A binder for this site on NusB, the transcription antitermination protein from Kordiimonadales, has to cover greasy and aromatic side chains while also satisfying the amides, hydroxyls and charges around them. Burying the former sheds water favorably, but burying the latter is costly unless they find partners. All structures here are computed, and every statement about binding rests on a prediction for the interface, with nothing measured.

Target sequence: MAQKNKSGGARSAARLAAVQATYQLLMSEEPNAVLTIDEYKKHRLGKEIEGIEFAKADEKLFSDVVEGTWNRAEELNSLIGSSLKDGWSTDRLEKLIHAILLTGAYELSARPDVPTAVIITEYVDVTHAFCERQEASFVNGVLDKIGKTVRS

Starting minibinder: ESDFERAFDKLFEFLREFVERMRERHGFNKRRFYFIFLTAVTEFRIENPDGSEYVDELEEIFERRARRADAREFFEIFEEILDEVLRRWEERR

Structure prediction before any mutation:
Amino acid sequence: MAQKNKSGGARSAARLAAVQATYQLLMSEEPNAVLTIDEYKKHRLGKEIEGIEFAKADEKLFSDVVEGTWNRAEELNSLIGSSLKDGWSTDRLEKLIHAILLTGAYELSARPDVPTAVIITEYVDVTHAFCERQEASFVNGVLDKIGKTVRS
Amino acid sequence: ESDFERAFDKLFEFLREFVERMRERHGFNKRRFYFIFLTAVTEFRIENPDGSEYVDELEEIFERRARRADAREFFEIFEEILDEVLRRWEERR
Repeated sequence: MAQKNKSGGARSAARLAAVQATYQLLMSEEPNAVLTIDEYKKHRLGKEIEGIEFAKADEKLFSDVVEGTWNRAEELNSLIGSSLKDGWSTDRLEKLIHAILLTGAYELSARPDVPTAVIITEYVDVTHAFCERQEASFVNGVLDKIGKTVRS
Repeated sequence: ESDFERAFDKLFEFLREFVERMRERHGFNKRRFYFIFLTAVTEFRIENPDGSEYVDELEEIFERRARRADAREFFEIFEEILDEVLRRWEERR
């Protein structure tokens, strides 16, 4: 109960899992989103390890976000790159931060039914769980710019 | 030469390097370790399905021993777990 996802609910758990799966794909020598999604559904969703709880994750949202993010990675990287300060590229991003930005950018682009503020808050919360305050501020700023670009 | 043995050695080298970087930095974050750890073992399973029982055992031992560890205890337990798993691996040869 107290260890249930602090962001709340099945959709927040799905987003956290989607960030992890996307991170895995970024680190993989031979990424395969279909196999990765299947492995997460079989063995990761519904588990709790050290406060990382995937229990009751919305599997449809998880699959949509991971598959959509990976299939559009080139487009999403361009969008992220355009939102960075001059002289920065997505290649310089720490891989976890990169995964968070990719998944957040995907939802901002593909899920107009979810308010911008909700999407940004959810992925900033994921950042707070694993990273420092400065990384969370960075993620917030980049996703805010992306939201203004794709939802105006 | 065994491709599985090399994959397992690579997994252990990766985890050791990651933990060493955490040790050298401020802000130890056990949640970040488990995020990375679970990613690495999941990738290992996809690439090496015949080796799943070994990473299942590794995951179980970390869950059991590191669940309540503080930062100092974690670094001691991490080394003990890897040594134990390596000994078990050697005995199965």

The binder lays its second helix across the site. Its Phe35 sits among target Val19, Gln20, Tyr23, Leu96 and Phe130, its Arg32 pairs with target Glu94, and farther along its Ile46 rests on target Leu35, Thr36 and Glu39. Each round mutates the running best, initially this design. Mutations always refer to the binder.

The modeled complex suggests that Arg32→Asn with Leu38→Ser, both in the second helix, loosens binding. Asn32 lies against target Phe130 but gives up the Glu94 salt bridge, while Ser38 trades packing on target Ile49 for a hydrogen bond to Gln20. The new contacts apparently do not repay the losses.

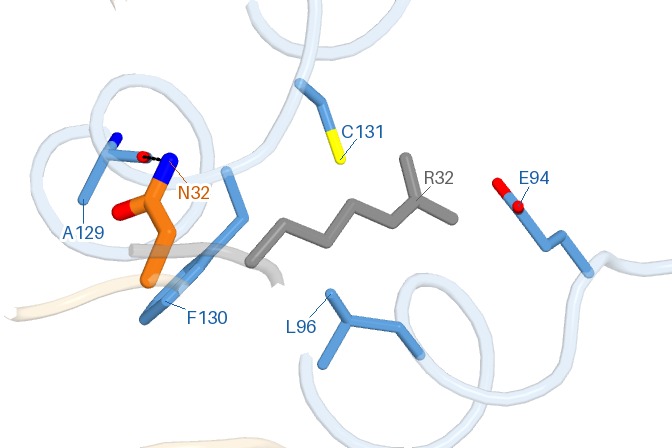
Arg32→Asn near target Glu94, Leu96 and Phe130, with the old side chain gray, the new one orange and target residues blue. Here and below, any dashes link polar atoms that lie close in one sampled model; some don't hold up in repeat predictions, and the text doesn't count them.

For Arg32→Val with Phe35→His, the prediction is greatly weakened binding. The model cannot place this variant reliably. Valine cannot form the Glu94 salt bridge, and histidine brings a polar ring to the target's hydrophobic patch, so either could be responsible.

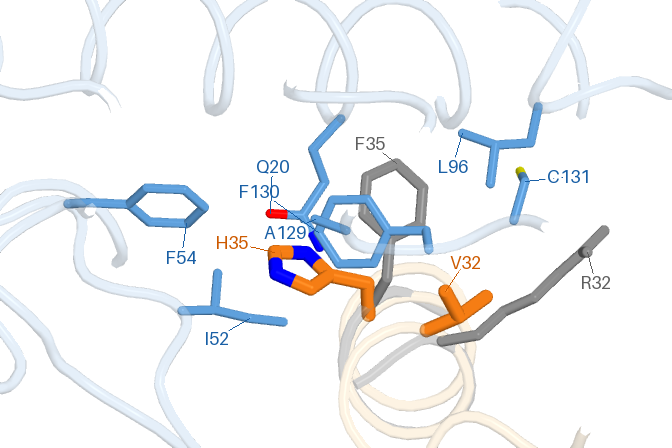
Phe35→His and Arg32→Val, laid onto the earlier design's pose, near target Gln20, Leu96 and Phe130.

Given Ile36→Pro and Arg45→Gly, the model expects sharply diminished binding. No dependable pose emerges. Ile36 had touched target Tyr23, and Arg45 target Glu39. Proline and glycine both tend to destabilize helices, so the binding helix itself may suffer.

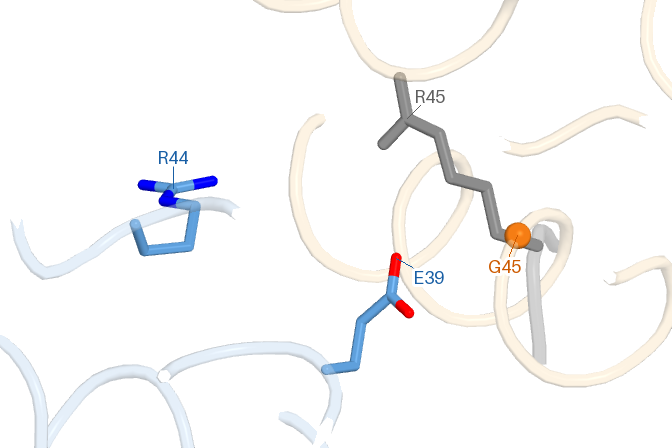
Arg45→Gly beside target Glu39 and Arg44.

The prediction for Arg32→Gln with Phe35→Thr is much looser binding. Again the placement is uncertain. Glutamine lacks the charge that complements target Glu94, and threonine is probably too small to fill the aromatic ring's place between target Tyr23 and Phe130.

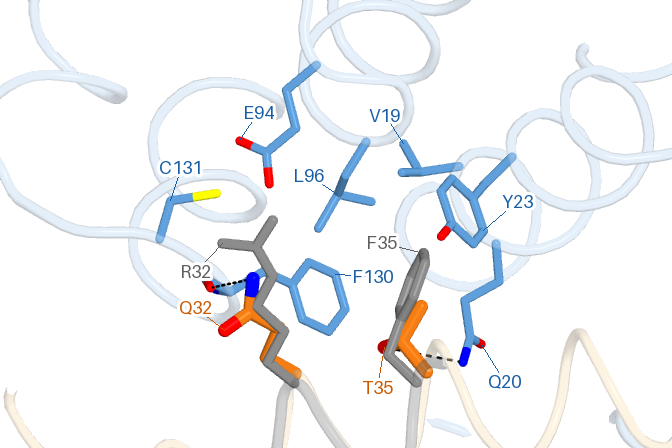
Phe35→Thr and Arg32→Gln near target Tyr23, Glu94 and Phe130.

With Arg31→Lys and Leu38→Gln, predicted binding improves. Lys31 keeps arginine's contact with target Phe130 but leaves Ile52. Gln38 exchanges packing on target Ile49 for a hydrogen bond to Gln20 and contact with Arg44, polar neighbors that plausibly suit a long amide. Both mutations enter the running best.

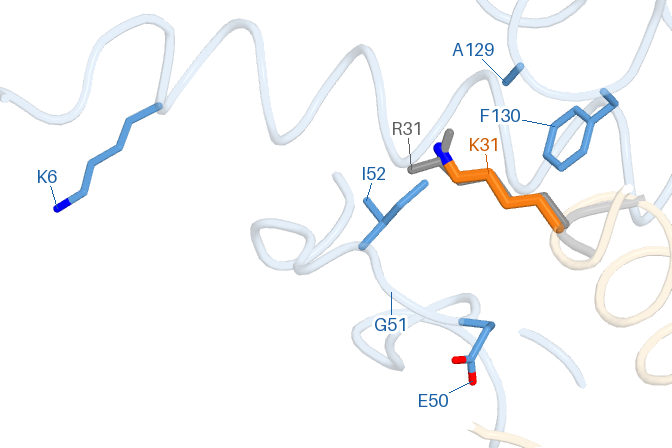
Arg31→Lys near target Glu50, Ile52 and Phe130.

Given Arg32→Thr and Ile46→Gln, the model expects far weaker binding. It finds no trustworthy arrangement to inspect. The pair removes both the charge facing target Glu94 and a hydrophobic side chain on target Leu35, and this round cannot separate their effects.

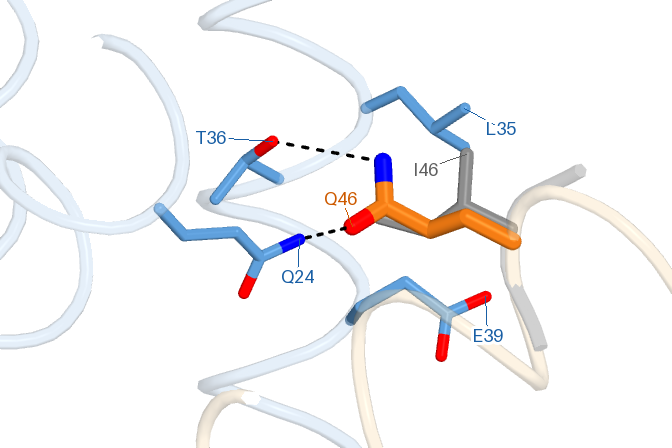
Ile46→Gln near target Gln24, Leu35, Thr36 and Glu39.

The modeled complex suggests that Phe14→Leu with Lys30→Ile leaves binding about the same. Position 14, in the first helix, loses its contact with target Met27, which therefore seems dispensable. Position 30 has no stable contact with either side chain. Neither mutation is kept.

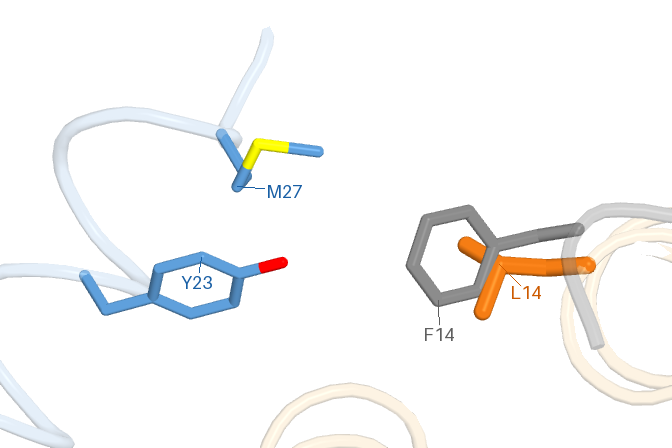
Phe14→Leu beside target Tyr23 and Met27.

For Tyr34→Val with Ile46→Gln, the call is improved binding in the model. Position 34 only grazes the target, at Gln20 before and Glu50 after. Gln46 retains isoleucine's packing on target Leu35, Thr36 and Glu39 and adds hydrogen bonds to Gln24 and Thr36. Nearby contacts shift too, with binder Arg45 reaching target His43. The added bonds are a likely source of the gain, though Val34 may contribute. Both mutations carry forward, and this result points to Arg32→Thr as the trouble in the earlier pairing with Gln46.

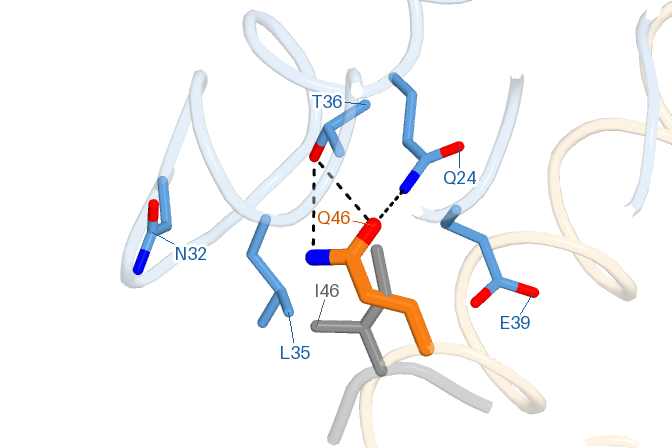
Ile46→Gln among target Gln24, Asn32, Leu35, Thr36 and Glu39.

Given Arg32→Thr and Gln46→Glu, expected binding falls steeply. Thr32 bonds to the backbone of target Phe130 but loses the Glu94 salt bridge and packing on Leu96 and Phe130. Glu46 still bonds to target Gln24 and Thr36 but no longer rests on Glu39, perhaps because the two acids repel.

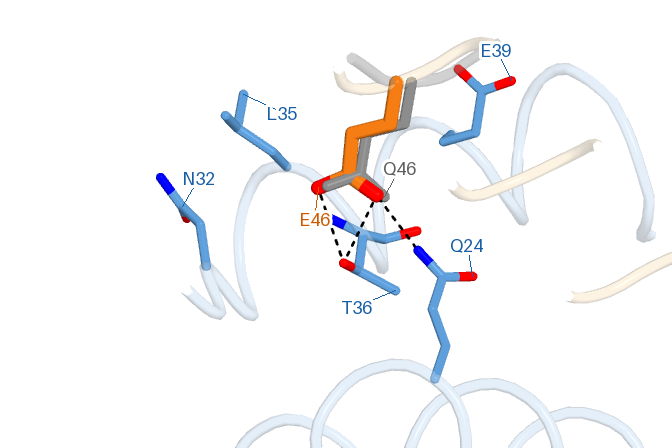
Gln46→Glu near target Gln24, Thr36 and Glu39.

The model suggests that Arg21→Glu with Thr42→Ser makes little difference to binding. Position 21, in the first helix, stays off the target. Ser42 preserves threonine's contact with target Tyr40 and hydrogen bond to Arg44 and adds one to Glu39, while binder Thr39 loses its bond to Gln20. Either small hydroxyl seems adequate, and the running best stands.

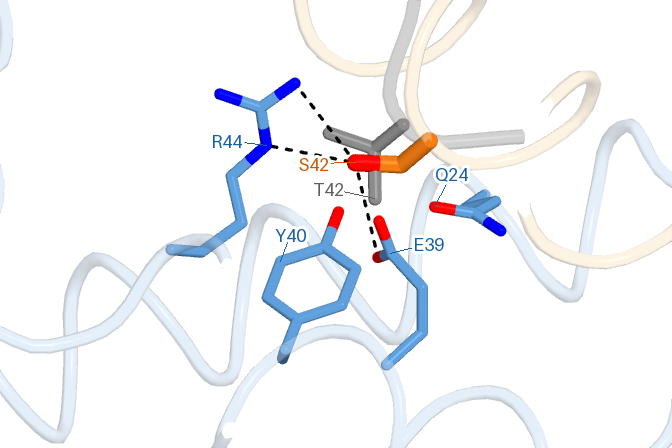
Thr42→Ser near target Glu39, Tyr40 and Arg44.

For Glu5→Arg with Lys31→Arg, predicted binding is essentially unchanged, and neither is adopted. Position 5 makes no lasting contact, and both long, basic side chains at 31 lie against target Phe130. Their apparent equivalence hints that Gln38 supplied the earlier gain.

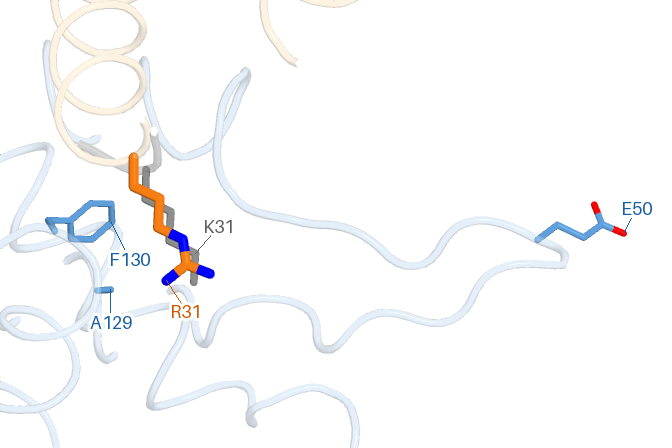
Lys31→Arg near target Glu50, Ala129 and Phe130.

Given Lys31→Leu and Glu47→Ala, the model expects greatly diminished binding. Leu31 keeps target Phe130 and adds Ile52, while Ala47 loses only a glancing contact with Leu35. Binder Arg45 and Gln46 also lose packing on target Glu39. The local contacts do not explain so large a drop.

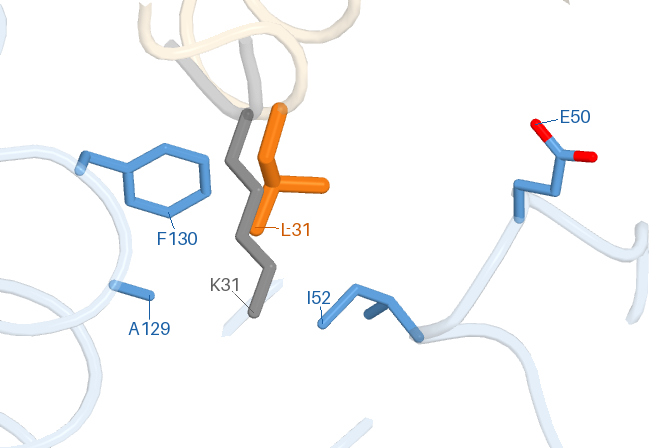
Lys31→Leu near target Glu50, Ile52 and Phe130.

The modeled complex suggests that Glu43→Ile with Arg45→Glu loosens binding considerably. Ile43 lies against target Gln24 and Met27 but cannot keep glutamate's hydrogen bond to Ser28. Glu45 loses arginine's salt bridge to target Glu39 and hydrogen bond to His43, probably repelled by the acid. Binder Gln46 also loses its bond to Thr36.

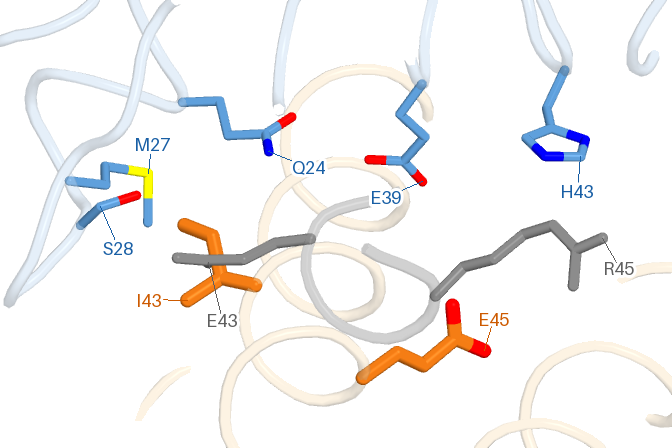
Glu43→Ile and Arg45→Glu near target Gln24, Ser28, Glu39 and His43.

With Gln46→Glu and Arg67→Ser, predicted binding weakens. Glu46 keeps glutamine's contacts, and position 67, in the third helix, merely brushes target Glu50 either way. The contacts offer no explanation, but charge might: an acid now sits beside target Glu39, and a positive charge near Glu50 is gone.

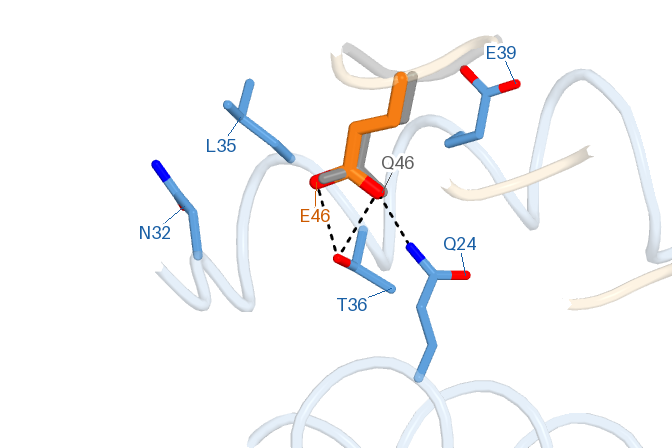
Gln46→Glu among target Gln24, Leu35, Thr36 and Glu39.

Given Gln38→Thr and Gln46→Arg, the model expects much poorer binding. Thr38 bonds to target Gln20 and Arg44, which Gln38 by now touches only lightly. Arg46 abandons glutamine's partners for target Ser28 and the Glu30 backbone, and binder Arg45 loses its Glu39 salt bridge. Arginine may be too long for this spot.

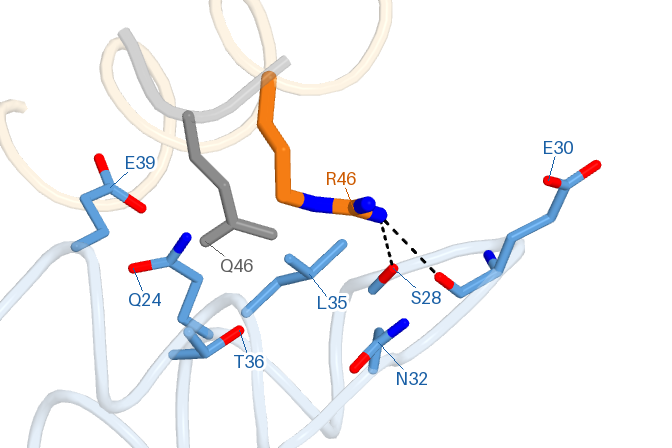
Gln46→Arg near target Ser28, Glu30, Thr36 and Glu39.

Modeling suggests that Arg32→Glu with Gln38→His weakens binding severely. The position of the binder becomes uncertain. Glu32 would turn the salt bridge with target Glu94 into a meeting of like charges, although the histidine ring near target Gln20 and Arg44 could share the blame.

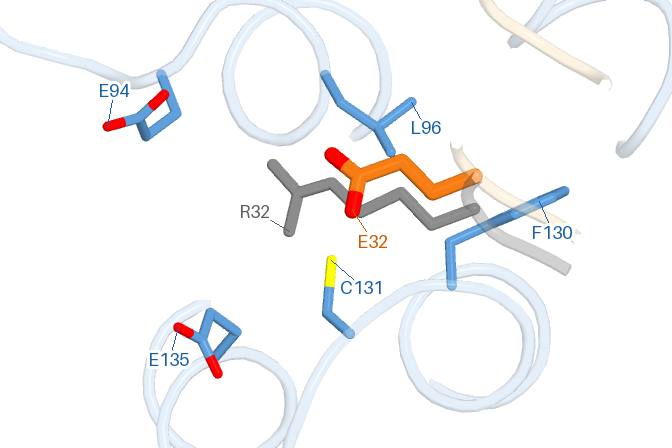
Arg32→Glu near target Glu94, Phe130 and Glu135.

For Asn29→Phe with Gln46→Leu, the predicted loss of binding is large. In the loop before the second helix, Phe29 trades faint contacts around target Phe130 for packing on Glu132. Leu46 holds only target Leu35, with no hydrogen bonds, and binder Arg45 again loses its salt bridge. This end of the site seems to prefer an amide.

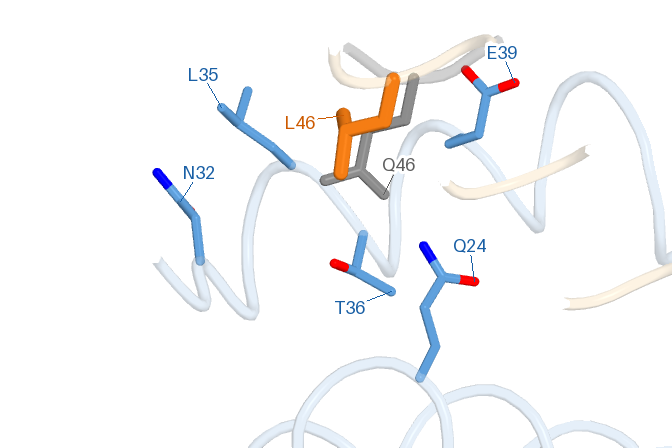
Gln46→Leu near target Gln24, Leu35, Thr36 and Glu39.

Given Gln38→Asn and Arg67→Leu, the model expects heavily diminished binding. Both positions remain marginal, 38 near target Gln20 and Arg44, and 67 near Glu50. The salt bridge from binder Arg45 to target Glu39 disappears, but the mutated residues' own contacts do not account for the drop.

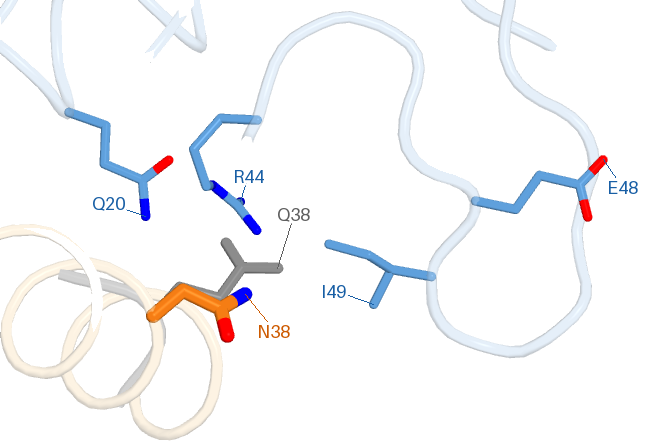
Gln38→Asn near target Gln20, Arg44 and Ile49.

The best design overall carries Arg31→Lys, Tyr34→Val, Leu38→Gln and Ile46→Gln. Its interface is modeled with confidence, and it is predicted to bind far better than the starting design.

Final sequence: ESDFERAFDKLFEFLREFVERMRERHGFNKKRFVFIFQTAVTEFRQENPDGSEYVDELEEIFERRARRADAREFFEIFEEILDEVLRRWEERR

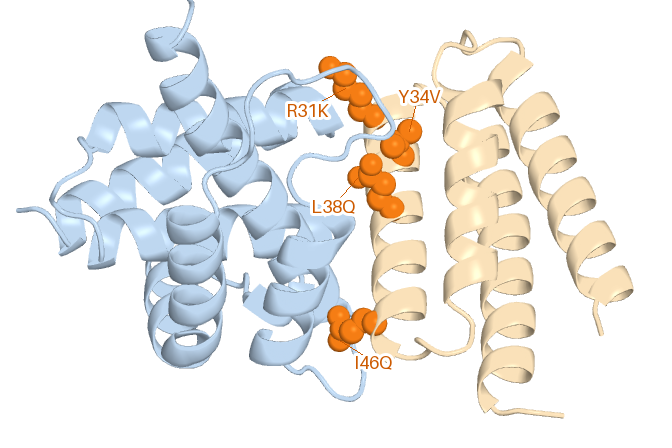
The whole final complex, with the target pale blue, the binder pale orange and side chains that differ from the start as orange spheres.

The predictions favor an intact helix with a hydrophobic anchor and matched polar partners on either side. The anchor is binder Phe35, a large aromatic against target Val19, Tyr23, Leu96 and Phe130. Beside it, Arg32 supplies both reach and charge for target Glu94, and lysine or arginine serves at 31.

Farther along, the model favors Gln38 near target Gln20, a small hydroxyl at 42, Glu43 for target Ser28, and Arg45 for target Glu39 and His43. At 46 it prefers a neutral glutamine that can pack while bonding to target Gln24 and Thr36. Binder Thr39 on target Tyr23, and binder Glu59 paired with target Arg44 and Lys47, complete the interface but are untested.

Since mutations come in pairs, individual blame is inferred. With that caveat, the predictions argue against replacing Arg32, a smaller or polar residue at 35, acids facing target Glu39 or Glu94, leucine or arginine at 46, and proline or glycine within the binding helix.